The target was a GntR family transcriptional regulator from Jiangella.

Target sequence, possibly a single domain of the protein: MEEEPPSPIEGPGYRWENLADLLAGQIEAGQIPPDAKLPSLRELSETYDVSLNTAKAAVKDLRERGLVVTWHGGGSYAIGPRTKERRDRRLQRPSEDPGDAAPGA

Starting minibinder: SSSDREKFRRLLREVMRGGLSYFSSLASNPEKGESFFNKMRSLLTKEDLKLSKKDKKRFKRILRSALAEVKFSPEQTQRIRELVILIRRQ

Here is the predicted structure of the unmutated complex.
């Protein structure tokens, strides 16, 4: 009799949602460390036998959950000190207090 | 290659017999893990290794389950992803 372990992607729910949950668990457990680059969409597609669109949807969900930051042309990264600092620096402008708003030394 | 196929089948039997517990032992024993990953990679990169469709499917499925259920180190997590891709390309 054939013994096959359950596939984590083939359970109840949408495949992209199950893949997103699996990757979220890996990020939260440190199996994908903070600031580490996520596997590419192609690598995810091949590893988990899902379409590129499914992998893309899973990563989009991780971004929406705040677990991943995606940079134009640079891929997606697990949230961490460096990615948070880069994101926050991009959002920073002179403070609301005009007295110390000017960029300075 | 006949010798390599037999080595692979032995490893596959061990993995399938132990299931997820086999992978948990790799996660808790880095020397055993490294030996397993190196041997599997060496065998799976050989062009004359022919795996049955059923064995490929079963092995990929258990590796995917291990990725979901076992807390591997970052390095081991990457090694397991690599093995799934190598098996897929066989």
């Amino acid at each position: 009799m054939e013994e096959e372990p359950p596939s984590p992607i083939e359970g109840p729910g949408y495949r992209w949602e199950n893949l997103a949950d699996l990757l979220a668990g890996q990020i939260e457990a440190g199996q994908i460390p903070p600031d580490a680059k996520l596997p590419s969409l192609r690598e995810l597609s091949e590893t988990y036998d899902v379409s590129l669109n499914t992998a893309k949807a899973a990563v989009k969900d991780l971004r929406e959950r705040g677990l991943v930051v995606t940079w134009h042309g640079g891929g997606s990264y697990a949230i961490g000190p460096r990615t948070k600092e880069r994101r926050d620096r991009r959002l920073q402008r002179p403070s609301e207090d005009p007295g110390d708003a000017a960029p300075g030394a | 290659s006949s010798s390599d196929r037999e080595k692979f089948r032995r490893l596959l039997r061990e993995v399938m017999r132990g299931g997820l517990s086999y992978f948990s032992s790799l996660a808790s024993n880095p020397e055993k893990g490294e030996s397993f990953f190196n041997k599997m990679r060496s065998l799976l990169t050989k062009e004359d290794l022919k795996l049955s469709k059923k064995d490929k499917k079963r092995f990929k499925r258990i590796l995917r389950s291990a990725l979901a259920e076992v807390k591997f180190s970052p390095e081991q997590t990457q090694r397991i992803r690599e093995l799934v891709i190598l098996i897929r390309r066989q």

None of these binders was made or assayed, so all structures and outcomes are predictions.

## Step 1: K60R/F72L

Binder Lys60, in helix 4, had no stable contact with the target, and Phe72, in the following loop, only grazed target Gln31. The variant scored below the starting design and was dropped. Neither new side chain added a contact, and binder Arg61 lost its packing against target Pro5, which may have contributed.

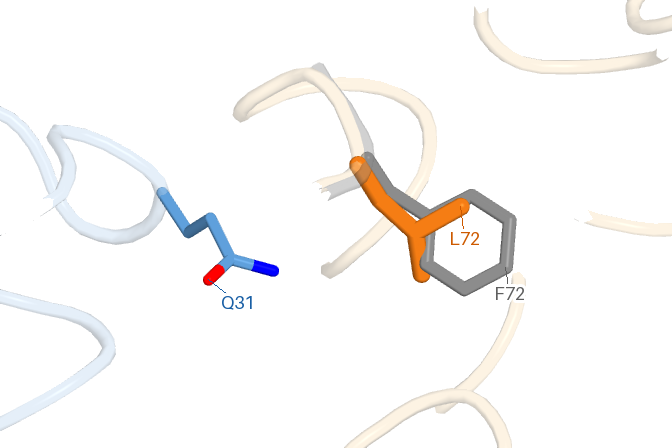
F72L beside target Gln31, with the old side chain in gray, the new one in orange and target residues in blue. In every panel, a dashed line is a polar contact in that particular model; the discussion ignores those that don't recur across predictions.

## Step 2: M16F/K60R/R64I

Binder Arg64, in helix 4, lay against target Pro8 and Tyr48 and hydrogen-bonded to the Thr47 backbone. Binder Met16 (helix 1) and Lys60 had no lasting target contacts. The predicted effect was positive, and all three mutations were carried forward.

Ile64 rested on target Ser7 and Tyr48, while the other two new residues remained unengaged. Binder Arg58 gained a salt bridge to target Glu4, and binder Arg88 added contacts with target Glu46 and Asp49, although binder Thr77 lost its hydrogen bond to target Gln31. A compact hydrophobic side chain may suit the tyrosine ring, but R64I was not tried alone.

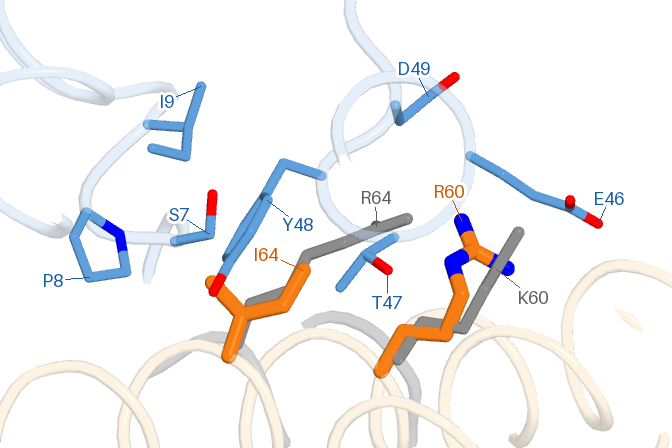
R64I and K60R, with target Ser7, Pro8, Thr47 and Tyr48.

## Step 3: R58N/F72E/R81L

Binder Arg58 paired with target Glu4, and binder Phe72 brushed target Gln31. In helix 5, binder Arg81 lay across target Pro39 and Thr47 and formed a salt bridge with Glu43. By the score, the variant was far inferior to the best design so far. It could not be placed reliably on the target. Removing two positive charges and adding a negative one probably suited this acidic surface poorly.

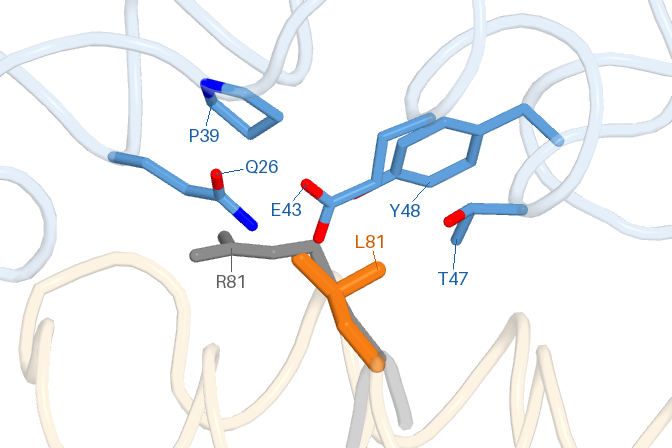
R81L overlaid on the earlier design's pose, near target Pro39, Glu43 and Thr47.

## Step 4: P74H/I85Y

Both mutations fell in binder helix 5, where Pro74 touched target Pro33 and Ile85 touched target Glu46. The predicted effect was strongly negative, and the pair was discarded. No dependable binding arrangement emerged. Either aromatic ring might have been too bulky for the space occupied by the original residue.

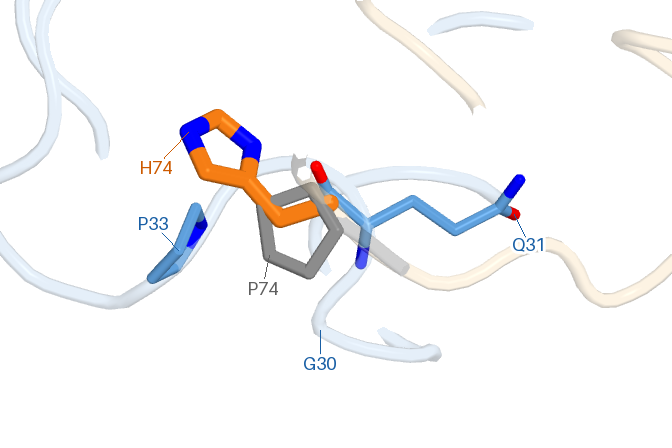
P74H, with target Gly30, Gln31 and Pro33.

## Step 5: L67F/R88H

Binder Leu67, in helix 4, leaned on target Tyr48, and its backbone hydrogen-bonded to target Gln26. Binder Arg88, in helix 5, bonded to the backbone of target Glu46 and formed a salt bridge with Asp49. This pair scored far below the best design so far, and its position on the target was uncertain. Histidine, short and mostly neutral, would be unlikely to preserve the salt bridge, while phenylalanine may have crowded the tyrosine.

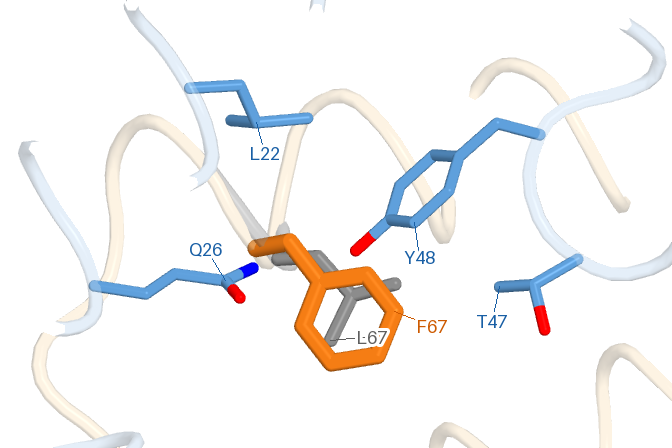
L67F among target Leu22, Gln26, Thr47 and Tyr48.

## Step 6: K71P/L83I

Lys71, in the binder loop between helices 4 and 5, skimmed target Ala29 and Gln31. Binder Leu83, in helix 5, had no regular partner on the target. The variant was superior by the score and became the best design so far.

Pro71 made only faint contact with target Gln31, but the backbone of neighbouring binder Phe72 gained a hydrogen bond to that glutamine. Proline restricts backbone motion and may have held the loop in a suitable shape, though L83I could also have contributed.

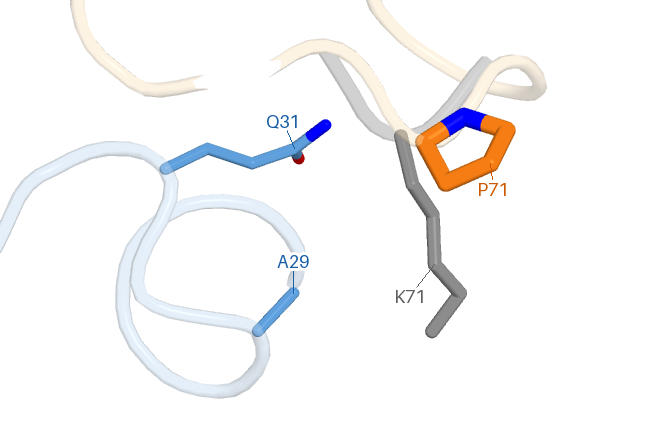
K71P next to target Ala29 and Gln31.

## Step 7: S65A/F72L

Binder Ser65, in helix 4, lightly touched target Ser7 and Pro8, and binder Phe72 made its backbone bond to target Gln31. The predicted effect was negative, so neither mutation was kept. Leu72 preserved the bond, and Ala65 grazed only target Pro8. Binder Arg61 and Ile64 lost contacts with target Glu4, Pro6 and Ser7, suggesting a poorer fit along the target's N-terminal segment.

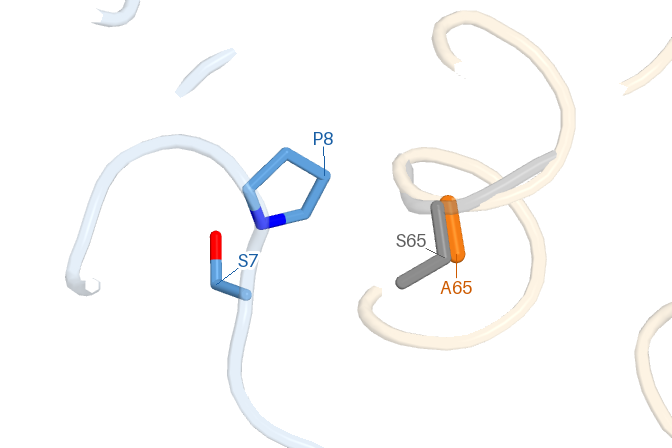
S65A facing target Ser7 and Pro8.

## Step 8: R58Q/S65A/P74I/R88K

Binder Arg58 and Arg88 formed salt bridges with target Glu4 and Asp49, respectively. Binder Ser65 skimmed target Ser7 and Pro8, while binder Pro74 sat against target Gln31 and Pro33. Together the mutations scored far below the best design so far. The modelled complex was too uncertain to interpret, leaving the lost charge and the lost proline as possible causes among several.

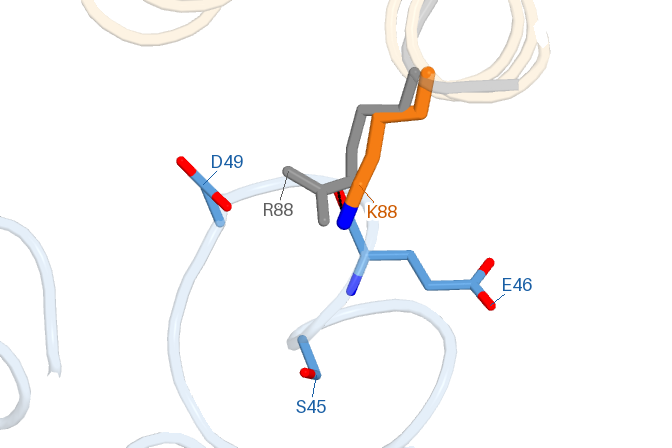
R88K, with target Ser45, Glu46 and Asp49.

## Step 9: K54H/R81W

Binder Lys54, in helix 4, only just reached target Glu2 and Glu4, whereas binder Arg81 engaged target Pro39, Glu43 and Thr47. The result was far inferior by the score, with no trustworthy placement of the binder. Tryptophan may have been too broad to replace a flexible arginine, and both mutations reduced positive charge near target glutamates.

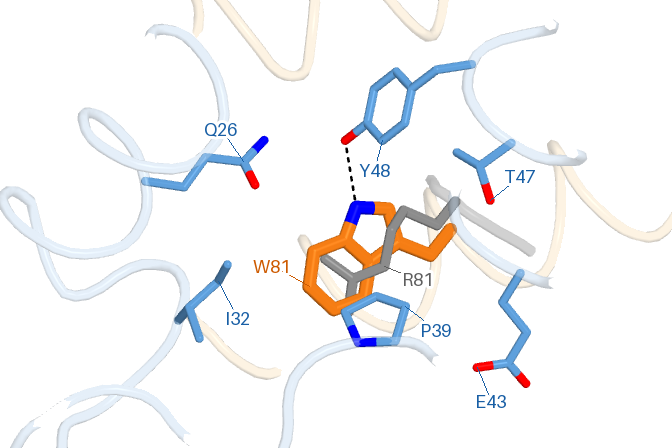
R81W near target Pro39, Glu43, Thr47 and Tyr48.

## Step 10: L67F/I85V

Binder Leu67 contacted target Gln26 and Tyr48, and binder Ile85 rested on target Glu46. The predicted effect was large and negative, and the binder's location was unresolved. Since step 5 shared L67F, a poor fit for the rigid ring seemed plausible, although the shorter valine may also have cost some packing.

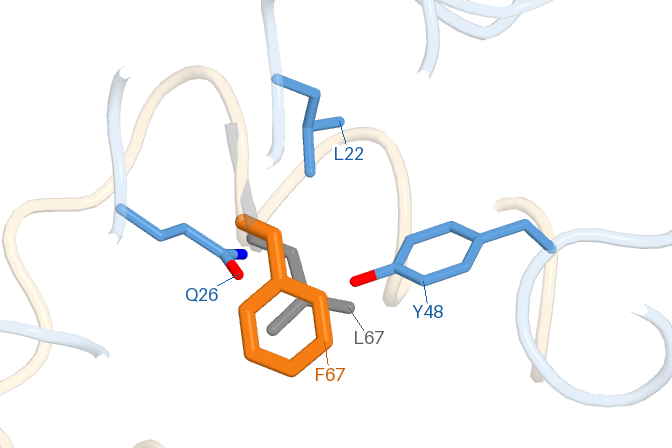
L67F, with target Leu22, Gln26 and Tyr48.

## Step 11: I64R/P71L/R81I/R88K

Binder Ile64 lay against target Ser7, Pro8 and Tyr48, and binder Pro71 grazed target Gln31. Binder Arg81 and Arg88 paired with target Glu43 and Asp49. The variant scored far below the best design so far.

Arg64 retained only target Tyr48, and Ile81 only target Thr47. Leu71 packed against target Gln31, while Lys88 kept the salt bridge but lacked the bond to the target Glu46 backbone. Binder Ala68 also came away from target Leu22. The accumulated losses on both helices probably outweighed the added loop contact.

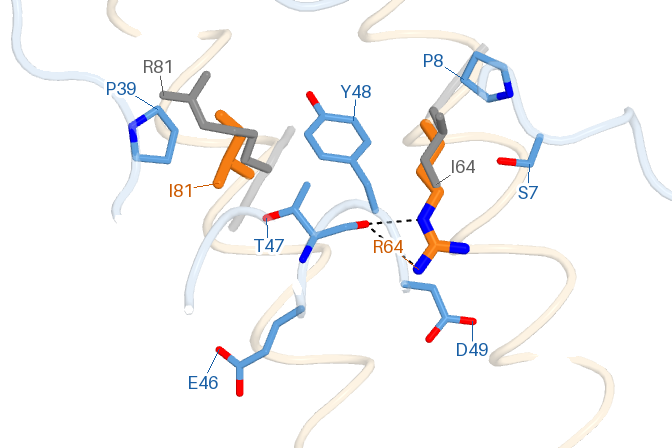
I64R and R81I, with target Ser7, Pro8, Pro39, Thr47 and Tyr48.

## Step 12: R61Q/I64R/T77I

Binder Arg61 ran along target Glu4, Pro5 and Pro6, hydrogen-bonding to that stretch of backbone and forming a salt bridge with Glu10. Binder Ile64 covered target Ser7, Pro8 and Tyr48, and binder Thr77, in helix 5, brushed target Gln26 and Gln31. By the score, this combination was far inferior.

Gln61 made only glancing contacts, and Arg64 traded packing for a bond to the target Thr47 backbone. Ile77 settled against target Gln31, but binder Arg81 and Arg88 lost contacts. The reduced hold on the target's N-terminal segment was a likely cause.

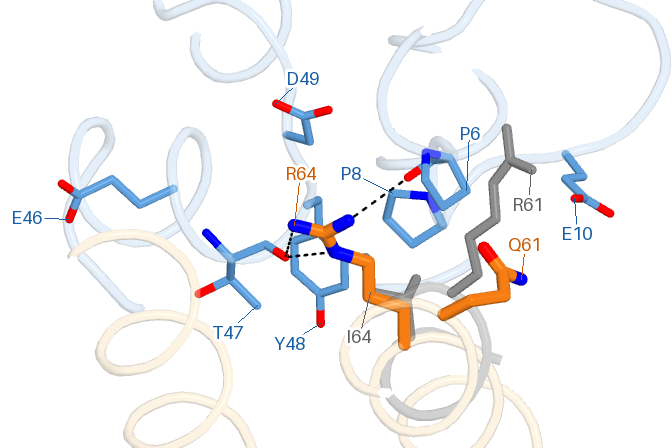
R61Q and I64R near target Pro6, Pro8, Glu10, Thr47 and Tyr48.

## Step 13: R17K/F72L/V84A/R88K

Binder Arg17, in helix 1, had no persistent target contact, and the backbone of Phe72 bonded to target Gln31. In binder helix 5, Val84 touched target Thr47, and Arg88 engaged target Glu46 and Asp49. The variant scored above the best design so far and replaced it.

Leu72 and Ala84 preserved their predecessors' contacts, and Lys88 kept the salt bridge without the backbone bond. Binder Ile85 gained packing against target Thr47, while binder Arg81 lost its salt bridge to target Glu43. The smaller alanine may have let helix 5 sit closer, but the contacts did not clearly explain the gain. F72L and R88K had both appeared in rejected variants, so neither could be credited alone.

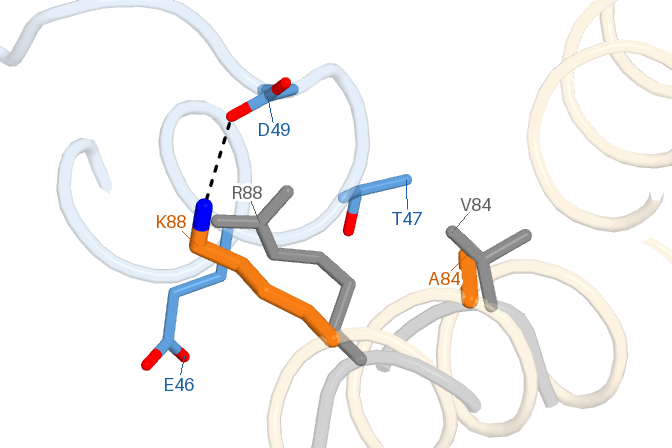
R88K and V84A, with target Glu46, Thr47 and Asp49.

## Step 14: I64R/I85R

Binder Ile64 rested on target Ser7 and Tyr48, and binder Ile85 on target Glu43, Glu46 and Thr47. The predicted effect was strongly negative, and no reliable complex was obtained. Added positive charge was evidently not enough, even on an acidic target. One or both sites probably favored compact hydrophobic packing.

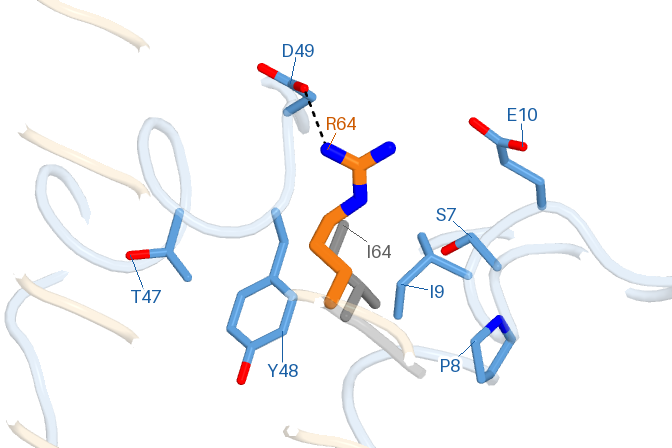
I64R beside target Ser7, Pro8, Glu10 and Tyr48.

## Step 15: E14P/S65A

Binder Glu14, in helix 1, made no sustained target contact, and Ser65 lightly touched target Ser7 and Pro8. The pair was inferior by the score and was set aside. Ala65 grazed only target Pro8, binder Ile64 shifted from target Ser7 to Pro8, and binder Arg58 lost target Glu4. Step 7 had also lost contacts in this region, casting suspicion on S65A, though proline could have disturbed helix 1.

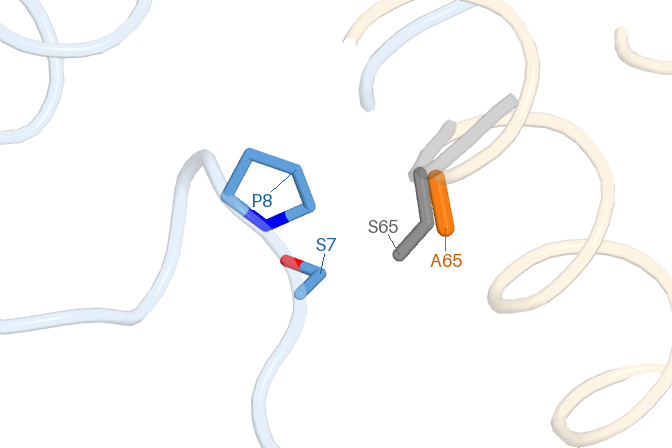
S65A, with target Ser7 and Pro8.

## Step 16: R60F/S65N/L67M/K88R

Binder Arg60 skimmed target Glu46, Thr47 and Asp49, as binder Ser65 did target Ser7 and Pro8. Binder Leu67 contacted target Gln26 and Tyr48, and binder Lys88 met target Glu46 and Asp49. The variant scored far below the best design so far.

Phe60 remained marginal, while Asn65 and Arg88 bonded to the backbones of target Pro5 and Glu46. Met67 kept target Tyr48 but lost the bond to Gln26. Binder Ala68 also left target Pro8, and binder Leu72 lost its bond to target Gln31. New contacts at the edges apparently could not offset these central losses.

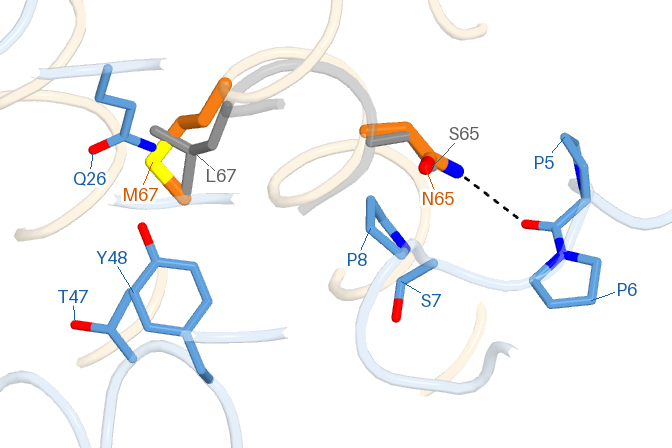
L67M and S65N, with target Pro5, Pro8, Gln26 and Tyr48.

## The final design

The best design overall came from step 13 and scored far above the start. It carried M16F/R17K/K60R/R64I/K71P/F72L/L83I/V84A/R88K.

Final sequence: SSSDREKFRRLLREVFKGGLSYFSSLASNPEKGESFFNKMRSLLTKEDLKLSKKDKKRFRRILISALAEVPLSPEQTQRIREIAILIKRQ

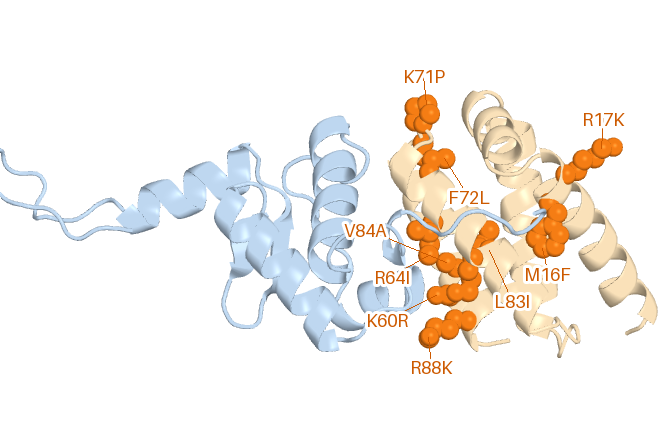
The final complex, with the target in pale blue, the binder in pale orange and side chains that differ from the start as orange spheres.

## What the predictions favored

Because mutations always came in groups, preferences at single positions were inferences. At the centre, the predictions favored modestly sized hydrophobic side chains: binder Ile64 and Leu67 on target Tyr48, and binder Ala68 on target Pro8 and Leu22. Binder Pro74 met target Pro33, and binder Ala84 and Ile85 covered target Thr47. The binder backbone bonded to target Gln26 at position 67 and to target Gln31 at positions 70 and 72, perhaps helped by binder Pro71.

Around this centre, they favored long, positively charged side chains. Binder Arg58, Arg61, Lys88 and Arg89 paired with target Glu4, Glu10, Asp49 and Glu46, respectively, and binder Arg81 lay across target Pro39 and Thr47.

The binder changes to avoid, on these predictions, were replacing Arg58, Arg61, Ser65, Leu67, Pro74, Arg81 or Ile85 with the residues tried here, and returning arginine to position 64. Every variant containing one of these scored below its parent.